The target is an ImmA/IrrE family metallo-endopeptidase from Bacillota, and the sequence used, which may be only one domain of it, is: MLVSLLSNEINEQDYLVEHNAKIIYKKLPKRIYGFVFRYRNICLIVINWNISKEKKKKTLLHEFAHIELSHLDKQKQLLEFSIENIEDEADRYIKFIID
The starting binder, a minibinder of 94 residues, is: GLFKPFGVTLNPIVEILIVIVKIILSLKNISVSDDEFSRLEDRMHALVREALRRLERVPDNPEDRRRVRREAYEALMNAAREFARRIRRRARRQ

Structure prediction before any mutation:
């Protein structure tokens, strides 16, 4: 659970194992910070190697929010709503938890 | 600041889909040349240009605009799937 991760009740590795997720760092264009997709029950989180350490951390939390909000289970609807709507929902969830 | 969100949205999707295809094929230990990925990328950019052309012709109606975007996403996803399927078939013959 993302709340538990942010409160240090669990660590990042425990969060990844709980959600069957893996982090992959890849060189991407600077405008793409990261994304997440599901392949055969594995959540693959891709983070841009070429962005700052702080931005990598913020991006990782953003992708964790996608997993926690179950956005990947709504994949057929992602094409109908635009990425902005789903990204905005994840950002609001993170701000709510941190505050 | 707020510039043509549709065009910007579709171009990052092409780049993301290419990376996803690369990751999936890598997990299956299938090699694909840079030239083959370039052809997929060119195909996807052509689909984006067609979608932008269609959007210019659609009435200023949010529902019709969403339909054009949805069809463009589906076309991009289908191009990625067709590419992956073709590459997998080639790999099995080897």
């Amino acid at each position: 659970m993302l709340v538990s991760l942010l409160s240090n009740e669990i660590n990042e590795q425990d969060y990844l194992v709980e959600h069957n997720a893996k982090i992959i760092y890849k060189k991407l264009p600077k405008r793409i910070y990261g994304f997440v997709f599901r392949y055969r029950n594995i959540c693959l989180i891709v983070i841009n190697w070429n962005i700052s350490k702080e931005k990598k951390k913020k991006t990782l939390l953003h992708e964790f929010a996608h997993i926690e909000l179950s956005h990947l289970d709504k994949q057929k609807q992602l094409l109908e709503f635009s990425i902005e709507n789903i990204e905005d929902e994840a950002d609001r969830y993170i701000k709510f938890i941190i505050d | 600041g707020l510039f043509k969100p549709f065009g910007v949205t579709l171009n990052p999707i092409v780049e993301i889909l290419i990376v996803i295809v690369k990751i999936i094929l890598s997990l299956k230990n299938i090699s694909v040349s840079d030239d083959e990925f370039s052809r997929l990328e060119d195909r996807m950019h052509a689909l984006v240009r067609e979608a932008l052309r269609r959007l210019e012709r659609v009435p200023d109606n949010p529902e019709d605009r969403r339909r054009v975007r949805r069809e463009a996403y589906e076309a991009l996803m289908n191009a990625a799937r067709e590419f992956a399927r073709r590459i997998r078939r080639r790999a099995r013959r080897q």
Every structure and every effect on binding described here is a computed prediction, and none has been measured.

Arg70, on the binder's third helix, lies against the target's Glu80. The first variant carries Arg70→Lys, which keeps the positive charge on a different side chain. What happens to predicted affinity?

It rises, so Lys70 is carried forward. Yet Lys70 itself has no steady contact with the target. The binder's pose shifts, and helix 1 gains contacts: Thr9 with the target's Ile86, Pro12 with Ile83 and Ile13 with Phe81. The benefit may come from this resettling rather than from the lysine's own contacts.

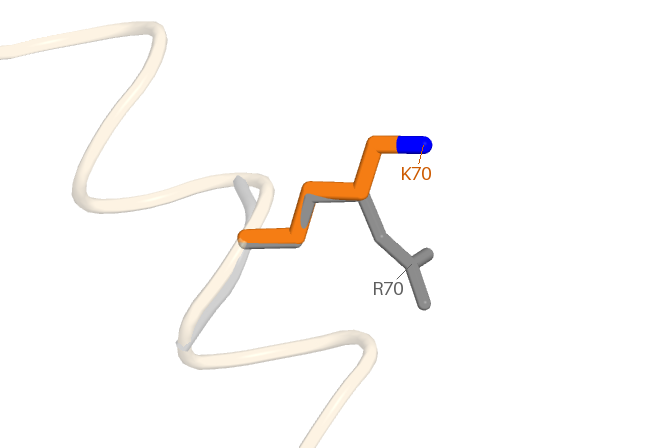
Arg70→Lys, with the old binder laid onto the new pose: the old side chain is gray, the new one orange and target residues would be blue, but none is close enough to be drawn. Only one of the repeated predictions is pictured each time, with dashes for its possible hydrogen bonds; the text counts only contacts that most of the models share.

Ile23, in the middle of the binder's first helix, packs against Ile24 and Phe37 on the target's strands. What does Ile23→Val do, given that it removes a single methylene group and leaves the residue greasy?

The replacement is strongly disfavored by the calculation. Val23 still touches Ile24 and Phe37, but the pose shifts and the helix 1 contacts with Ile86, Ile83 and Phe81 disappear. A likely reason is that the smaller side chain fills the greasy surface less well. The best design so far keeps Ile23.

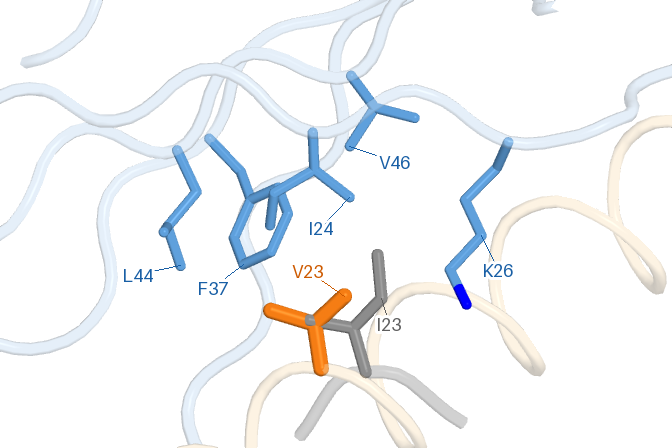
Ile23→Val, drawn with target residues Ile24, Lys26, Phe37, Leu44 and Val46.

The next variant changes two places at once, Ile24→Leu/Arg88→Met. Ile24, on helix 1, packs on the target's Phe37, Tyr39 and Ile98. Arg88, on helix 3, packs on Asp99 and hydrogen-bonds to its backbone. How does the pair fare?

Predicted affinity falls far below that of the best design so far. Leu24 keeps Phe37 and Tyr39 but not Ile98, while Met88 has no steady contact. Thr9 and Pro12 also lose target contacts as the pose moves. Methionine cannot replace arginine's charge or its hydrogen bonding, which may contribute, but the two replacements came together and their shares cannot be separated.

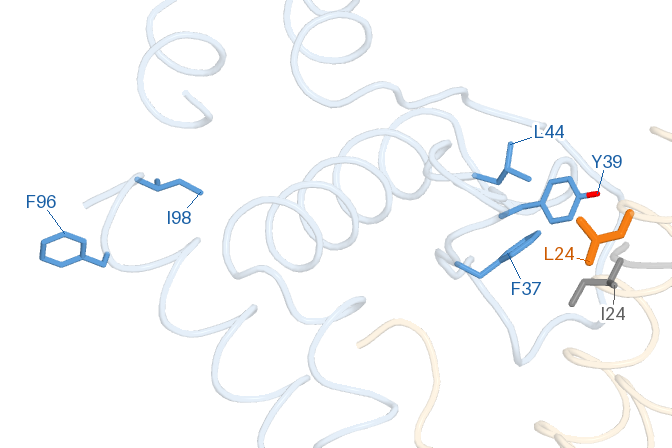
Ile24→Leu, drawn with target residues Phe37, Tyr39, Leu44, Phe96 and Ile98.

Met77, on helix 3, packs on the target's Ile94 and Phe96, next to each other but for Lys95. Met77→Val exchanges a long, flexible side chain for a short, branched one. Is predicted affinity higher or lower?

It is higher, and Val77 joins Lys70 in the best design so far. Val77 itself touches only Phe96. Elsewhere, Ile13 now reaches Ile94, Ile16 reaches Leu79, and Arg66 forms a salt bridge with Asp88, while Thr9, Lys28 and Tyr73 each lose a contact. The smaller residue may let the helices settle more favorably, though the contacts do not prove it.

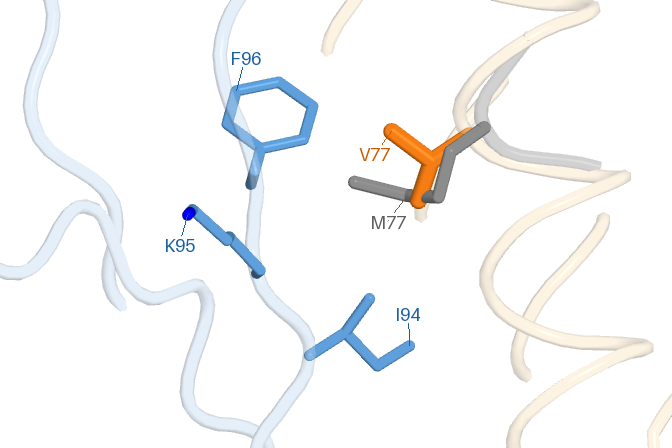
Met77→Val, drawn with target residues Ile94, Lys95 and Phe96.

Pro12, near the start of helix 1, packs on the target's Arg31, Ile32 and Ile83. What follows from Pro12→Gln, which puts a longer, polar side chain there?

Predicted affinity falls by a wide margin. Gln12 makes only slight contact with Arg31 and Ile32 and none with Ile83. The pose shifts, and Arg69 loses its salt bridge with the target's Asp91. Glutamine's polar end is probably a poor partner for the two isoleucines. Pro12 remains for now.

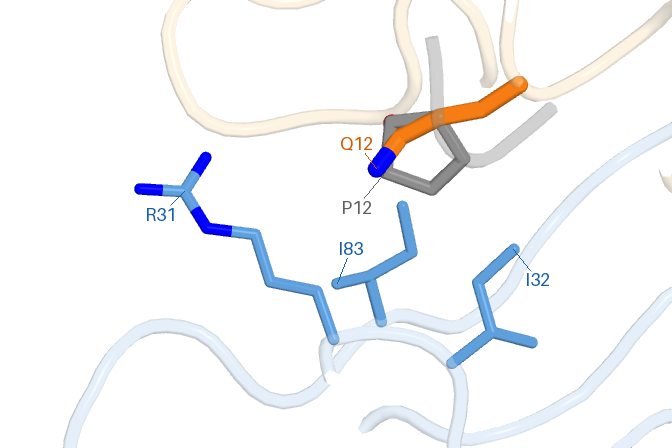
Pro12→Gln, drawn with target residues Arg31, Ile32 and Ile83.

Ile20 sits on helix 1 against the target's Phe35, Phe37, Leu79 and Phe96, and Ile23 is close by on Ile24 and Phe37. A variant combines Ile20→Ser/Ile23→Val. What becomes of the binding?

The pair is heavily disfavored by the calculation. The model no longer settles on a placement that can be trusted, so the new contacts cannot be read. Serine is small and polar where isoleucine met four greasy residues, a plausible cause of trouble. Ile23→Val was already strongly disfavored alone in an earlier background, however, so the damage cannot be assigned to Ser20.

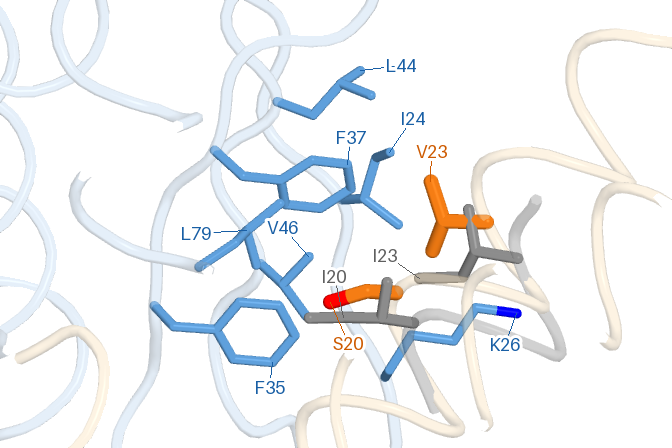
Ile20→Ser/Ile23→Val, drawn with target residues Ile24, Lys26, Phe35, Phe37, Leu44, Val46 and Leu79.

Ile20 is changed again, now in Ile20→Pro/Arg81→Glu. Arg81, on helix 3, hydrogen-bonds to the backbone of the target's Ile97 and packs on Ile98. Does the calculation favor this pair?

No: it is disfavored by a large margin, and again no reliable placement emerges from which to read contacts. Proline tends to break a helix when placed within one, and glutamate reverses arginine's charge. Either could do harm, and this variant does not say which does.

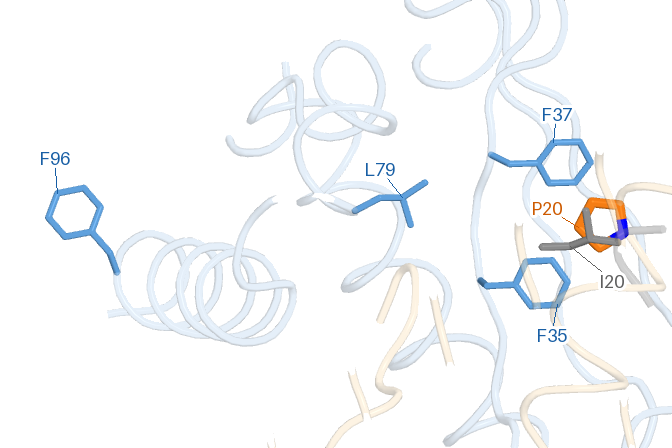
Ile20→Pro, drawn with target residues Phe35, Phe37, Leu79 and Phe96.

Tyr73, on helix 3, packs on the target's Ile94. Tyr73→Leu removes the aromatic ring and the hydroxyl group but leaves a greasy side chain. Which way does predicted affinity move?

Hardly at all; it is about level with the best design so far, which stays as it was. Leu73 still packs on Ile94. Contact with an aliphatic residue such as Ile94 apparently does not depend on an aromatic ring.

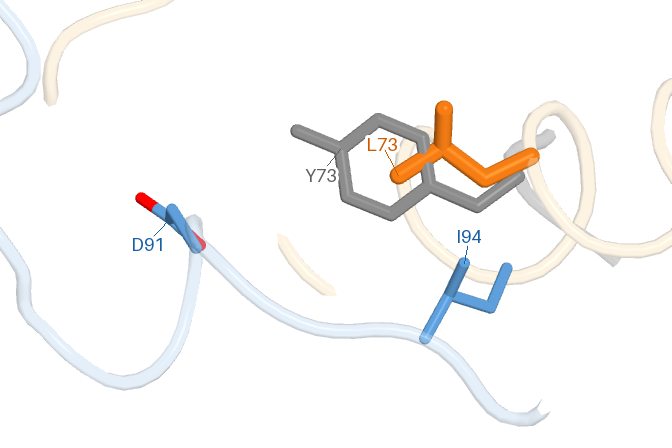
Tyr73→Leu, drawn with target residues Asp91 and Ile94.

Arg81 is now changed alone, by Arg81→Leu. In the best design so far it hydrogen-bonds to the backbone of the target's Ile97 and packs on Ile98. Can greasy contact stand in for that?

Not according to the calculation, which puts predicted affinity lower. Leu81 does pack on Phe96, Ile97 and Ile98, more residues than arginine packed on, but it cannot make the hydrogen bond. Arg88 also loses its packing on Asp99. The lost polar contact probably outweighs the added greasy ones.

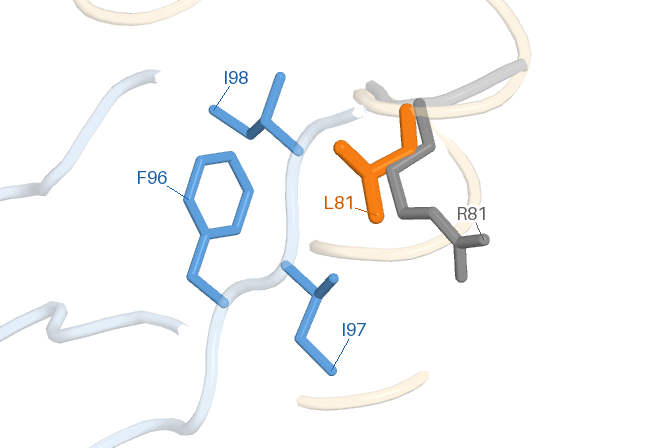
Arg81→Leu, drawn with target residues Phe96, Ile97 and Ile98.

Pro5, at the beginning of helix 1, makes only a slight contact with the target's Glu87. What is the effect of Pro5→Ala, which trims the side chain to a methyl group?

Predicted affinity is essentially unchanged, and Pro5 stays. Ala5 has no steady contact with the target, but there was little to lose. The proline seems to contribute little here.

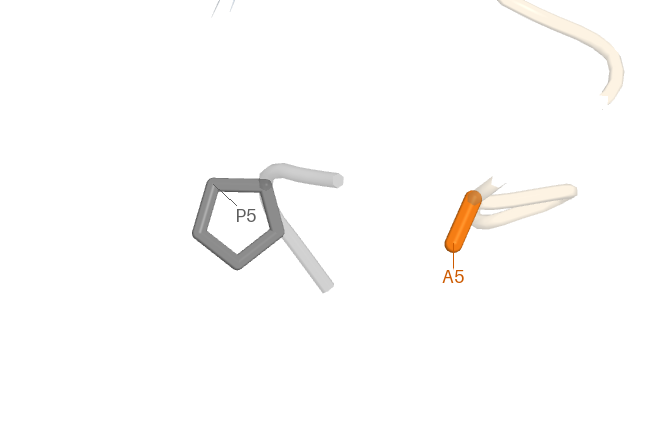
Pro5→Ala, with the old binder laid onto the new pose; no target residue is close enough to be drawn.

Leu17, on helix 1, packs on the target's Phe96. Leu17→Gly takes the whole side chain away. How much does that matter?

A great deal: predicted affinity falls far. Gly17 has no steady contact, the pose shifts, and nearby Ile16 and Ile20 lose their hold on Leu79, with Ile20 also losing Phe96. Glycine offers nothing greasy to Phe96 and tends to loosen a helix, so either effect could be at work.

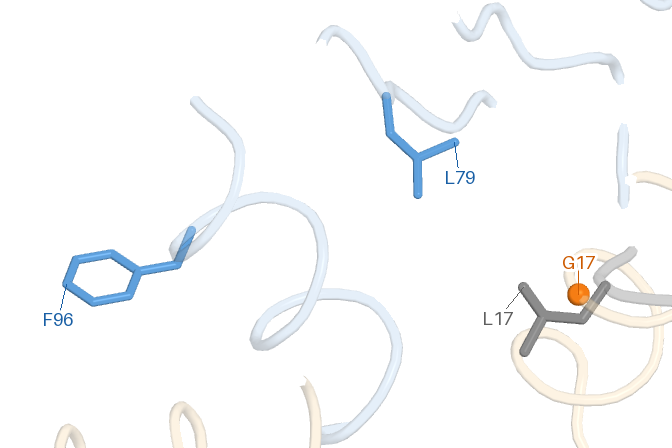
Leu17→Gly, drawn with target residues Leu79 and Phe96.

Two positions already examined return together in Pro12→Ser/Tyr73→Leu. Pro12 still packs on the target's Arg31, Ile32 and Ile83, and Tyr73 on Ile94. What does the combination do?

It is favored by the calculation, and both replacements are carried forward. Ser12 hydrogen-bonds to Arg31 while still packing on Ile32 and Ile83. Leu73 now packs on Asp91, Glu74 takes up Ile94, and Arg69 gains a salt bridge with Asp88. Since Tyr73→Leu alone made almost no difference in this same background, the gain seems to need Ser12, perhaps because it is small and polar. Ser12 was not tried alone, so a joint effect remains possible.

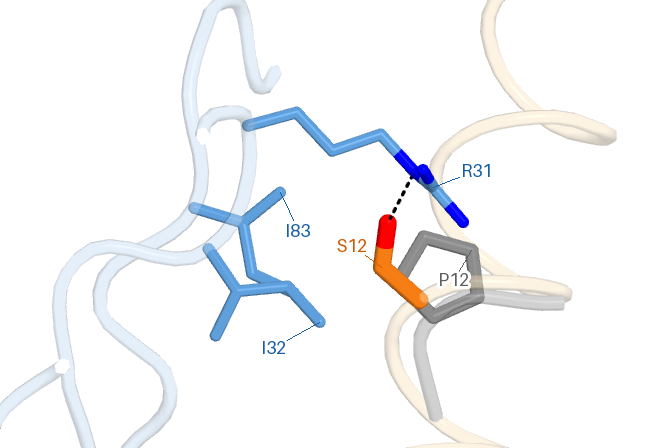
Pro12→Ser, drawn with target residues Arg31, Ile32 and Ile83.

Phe6, near the start of helix 1, only grazes the target's Asp91. Phe6→Ser replaces a large aromatic side chain with a small polar one. Does so slight a contact mean a slight effect?

It does not: predicted affinity drops sharply. Ser6 has no steady target contact, and the pose shifts. Leu2 gains contacts with Gly34 and His62, but Pro5, Ser12 and Ile16 lose theirs with Glu87 and Ile83. The contact at position 6 cannot explain so large a fall; perhaps the phenylalanine matters more for packing inside the binder.

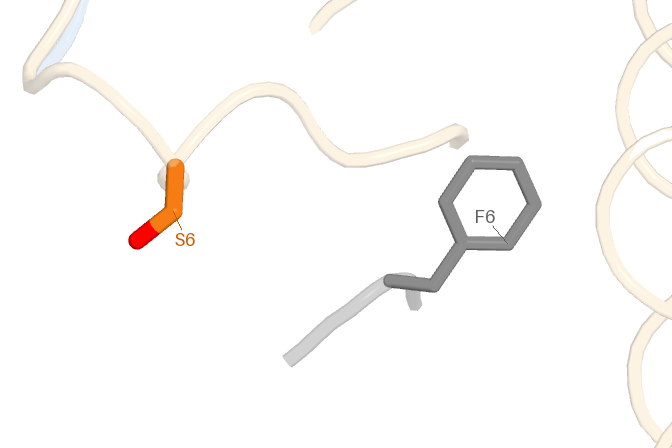
Phe6→Ser, with the old binder laid onto the new pose; no target residue is close enough to be drawn.

Val19, on helix 1, packs on the target's Phe35, an aromatic residue on a strand. What happens with Val19→Ser, similar in size but polar?

Predicted affinity is lower, and Val19 stays. Ser19 packs on Lys26 instead of Phe35, and Pro5 loses Glu87. A hydroxyl group is likely a weaker partner for an aromatic ring than valine's greasy surface.

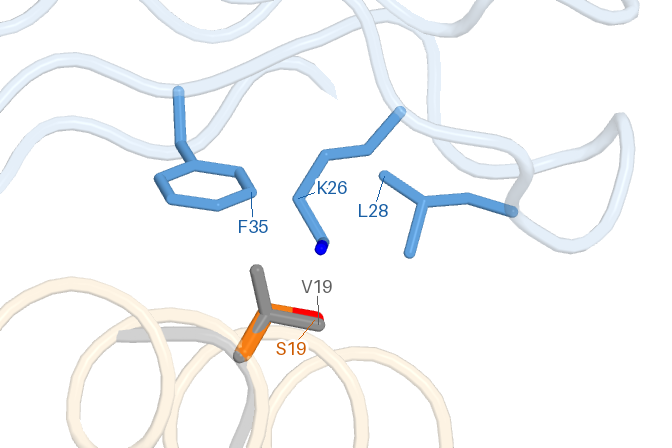
Val19→Ser, drawn with target residues Lys26, Leu28 and Phe35.

Ile16, also on helix 1, packs on the target's Ile32, Phe35, Phe81 and Ile83. How does Ile16→Val, the same one-carbon trimming seen at position 23, turn out?

The calculation disfavors it. Val16 keeps Ile32, Phe35 and Phe81 but loses Ile83. The shorter side chain probably covers less of this greasy patch.

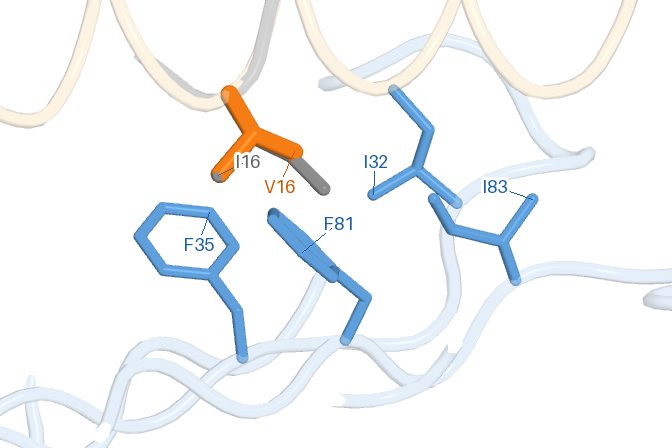
Ile16→Val, drawn with target residues Ile32, Phe35, Phe81 and Ile83.

Glu74, on helix 3, packs on the target's Ile94. Glu74→Val swaps a charged residue for a greasy one facing a greasy neighbor. Is that a better match?

The prediction says otherwise, with affinity falling. Val74 scarcely meets Ile94. Valine is shorter than glutamate, so reach may count for more here than greasiness.

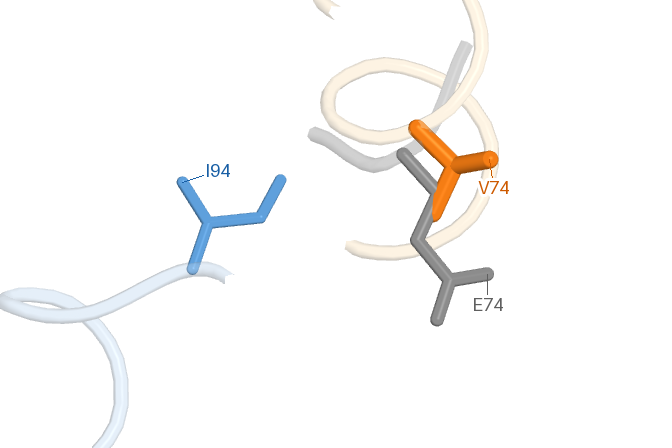
Glu74→Val, drawn with target residue Ile94.

Asn11, near the start of helix 1, lightly touches the target's Arg31. Asn11→Glu brings a negative charge toward a positive one. What does the calculation make of it?

It strongly disfavors the replacement. Glu11 touches Arg31 as lightly as before, with no salt bridge. The pose shifts, Ile16 loses Ile83, and Arg69 loses its contacts with Asp88. The local contact does not account for the fall; a new charge in this spot may simply be costly.

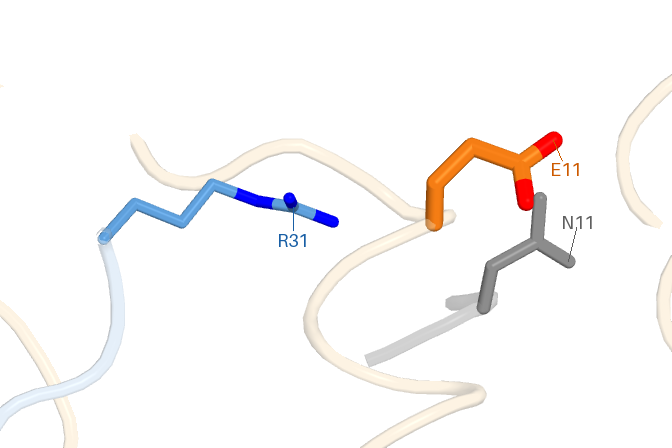
Asn11→Glu, drawn with target residue Arg31.

Leu27, toward the end of helix 1, packs on the target's Tyr39. What comes of Leu27→Val, a slightly smaller greasy residue?

Predicted affinity falls, and Leu27 is kept. Val27 still packs on Tyr39, while Arg69 no longer packs on Asp88. Lost bulk beside the tyrosine is a reasonable explanation, though the contacts show little change at the position itself.

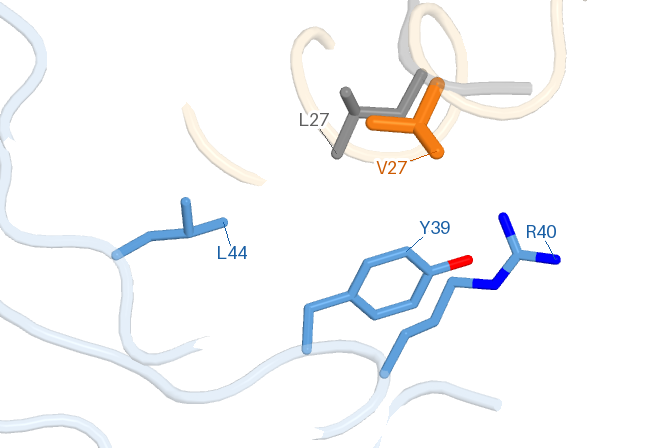
Leu27→Val, drawn with target residues Tyr39, Arg40 and Leu44.

The overall best is therefore the design with Pro12→Ser, Arg70→Lys, Tyr73→Leu and Met77→Val, and its predicted affinity is far higher than that of the starting binder: GLFKPFGVTLNSIVEILIVIVKIILSLKNISVSDDEFSRLEDRMHALVREALRRLERVPDNPEDRRRVRKEALEALVNAAREFARRIRRRARRQ

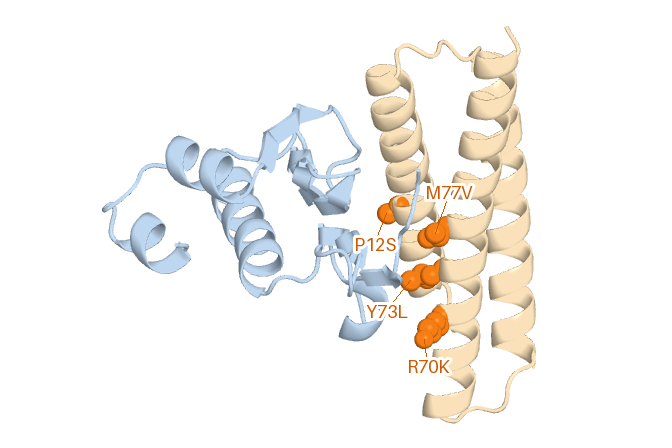
The whole final complex, with the target pale blue, the binder pale orange and the side chains that differ from the start shown as orange spheres.

What does this target want from a binder? The predictions favor a first helix that lays full-sized greasy side chains along the target's greasy strands. Isoleucine at 16 and 23, leucine at 17 and 27, and valine at 19 each scored better than the smaller or more polar residue tried there. Ile20 and Ile24 make similar contacts, but were changed only alongside another residue, so their own importance is likely rather than shown. Phe6 also appears worth keeping, despite its slight target contact.

At position 12, small and polar serine is favored together with Leu73, while longer glutamine is not. Position 11 is better left as asparagine than made glutamate.

On the third helix, Arg81 is preferred to leucine, in keeping with its hydrogen bond to the backbone of Ile97. Arg88 does something similar at Asp99, though it was not tested alone. Arg66 and Arg69 meet the acidic Asp88 and Asp91, which suits their charge, but neither was varied. Valine is favored over methionine at 77, lysine over arginine at 70, and glutamate over valine at 74. Positions 5 and 73 leave more freedom, at least for the single replacements tried.

The things to avoid, on these predictions, are trimming the greasy face of helix 1, putting polar residues into it, and trading a polar contact at the target's end strand and tail for grease alone.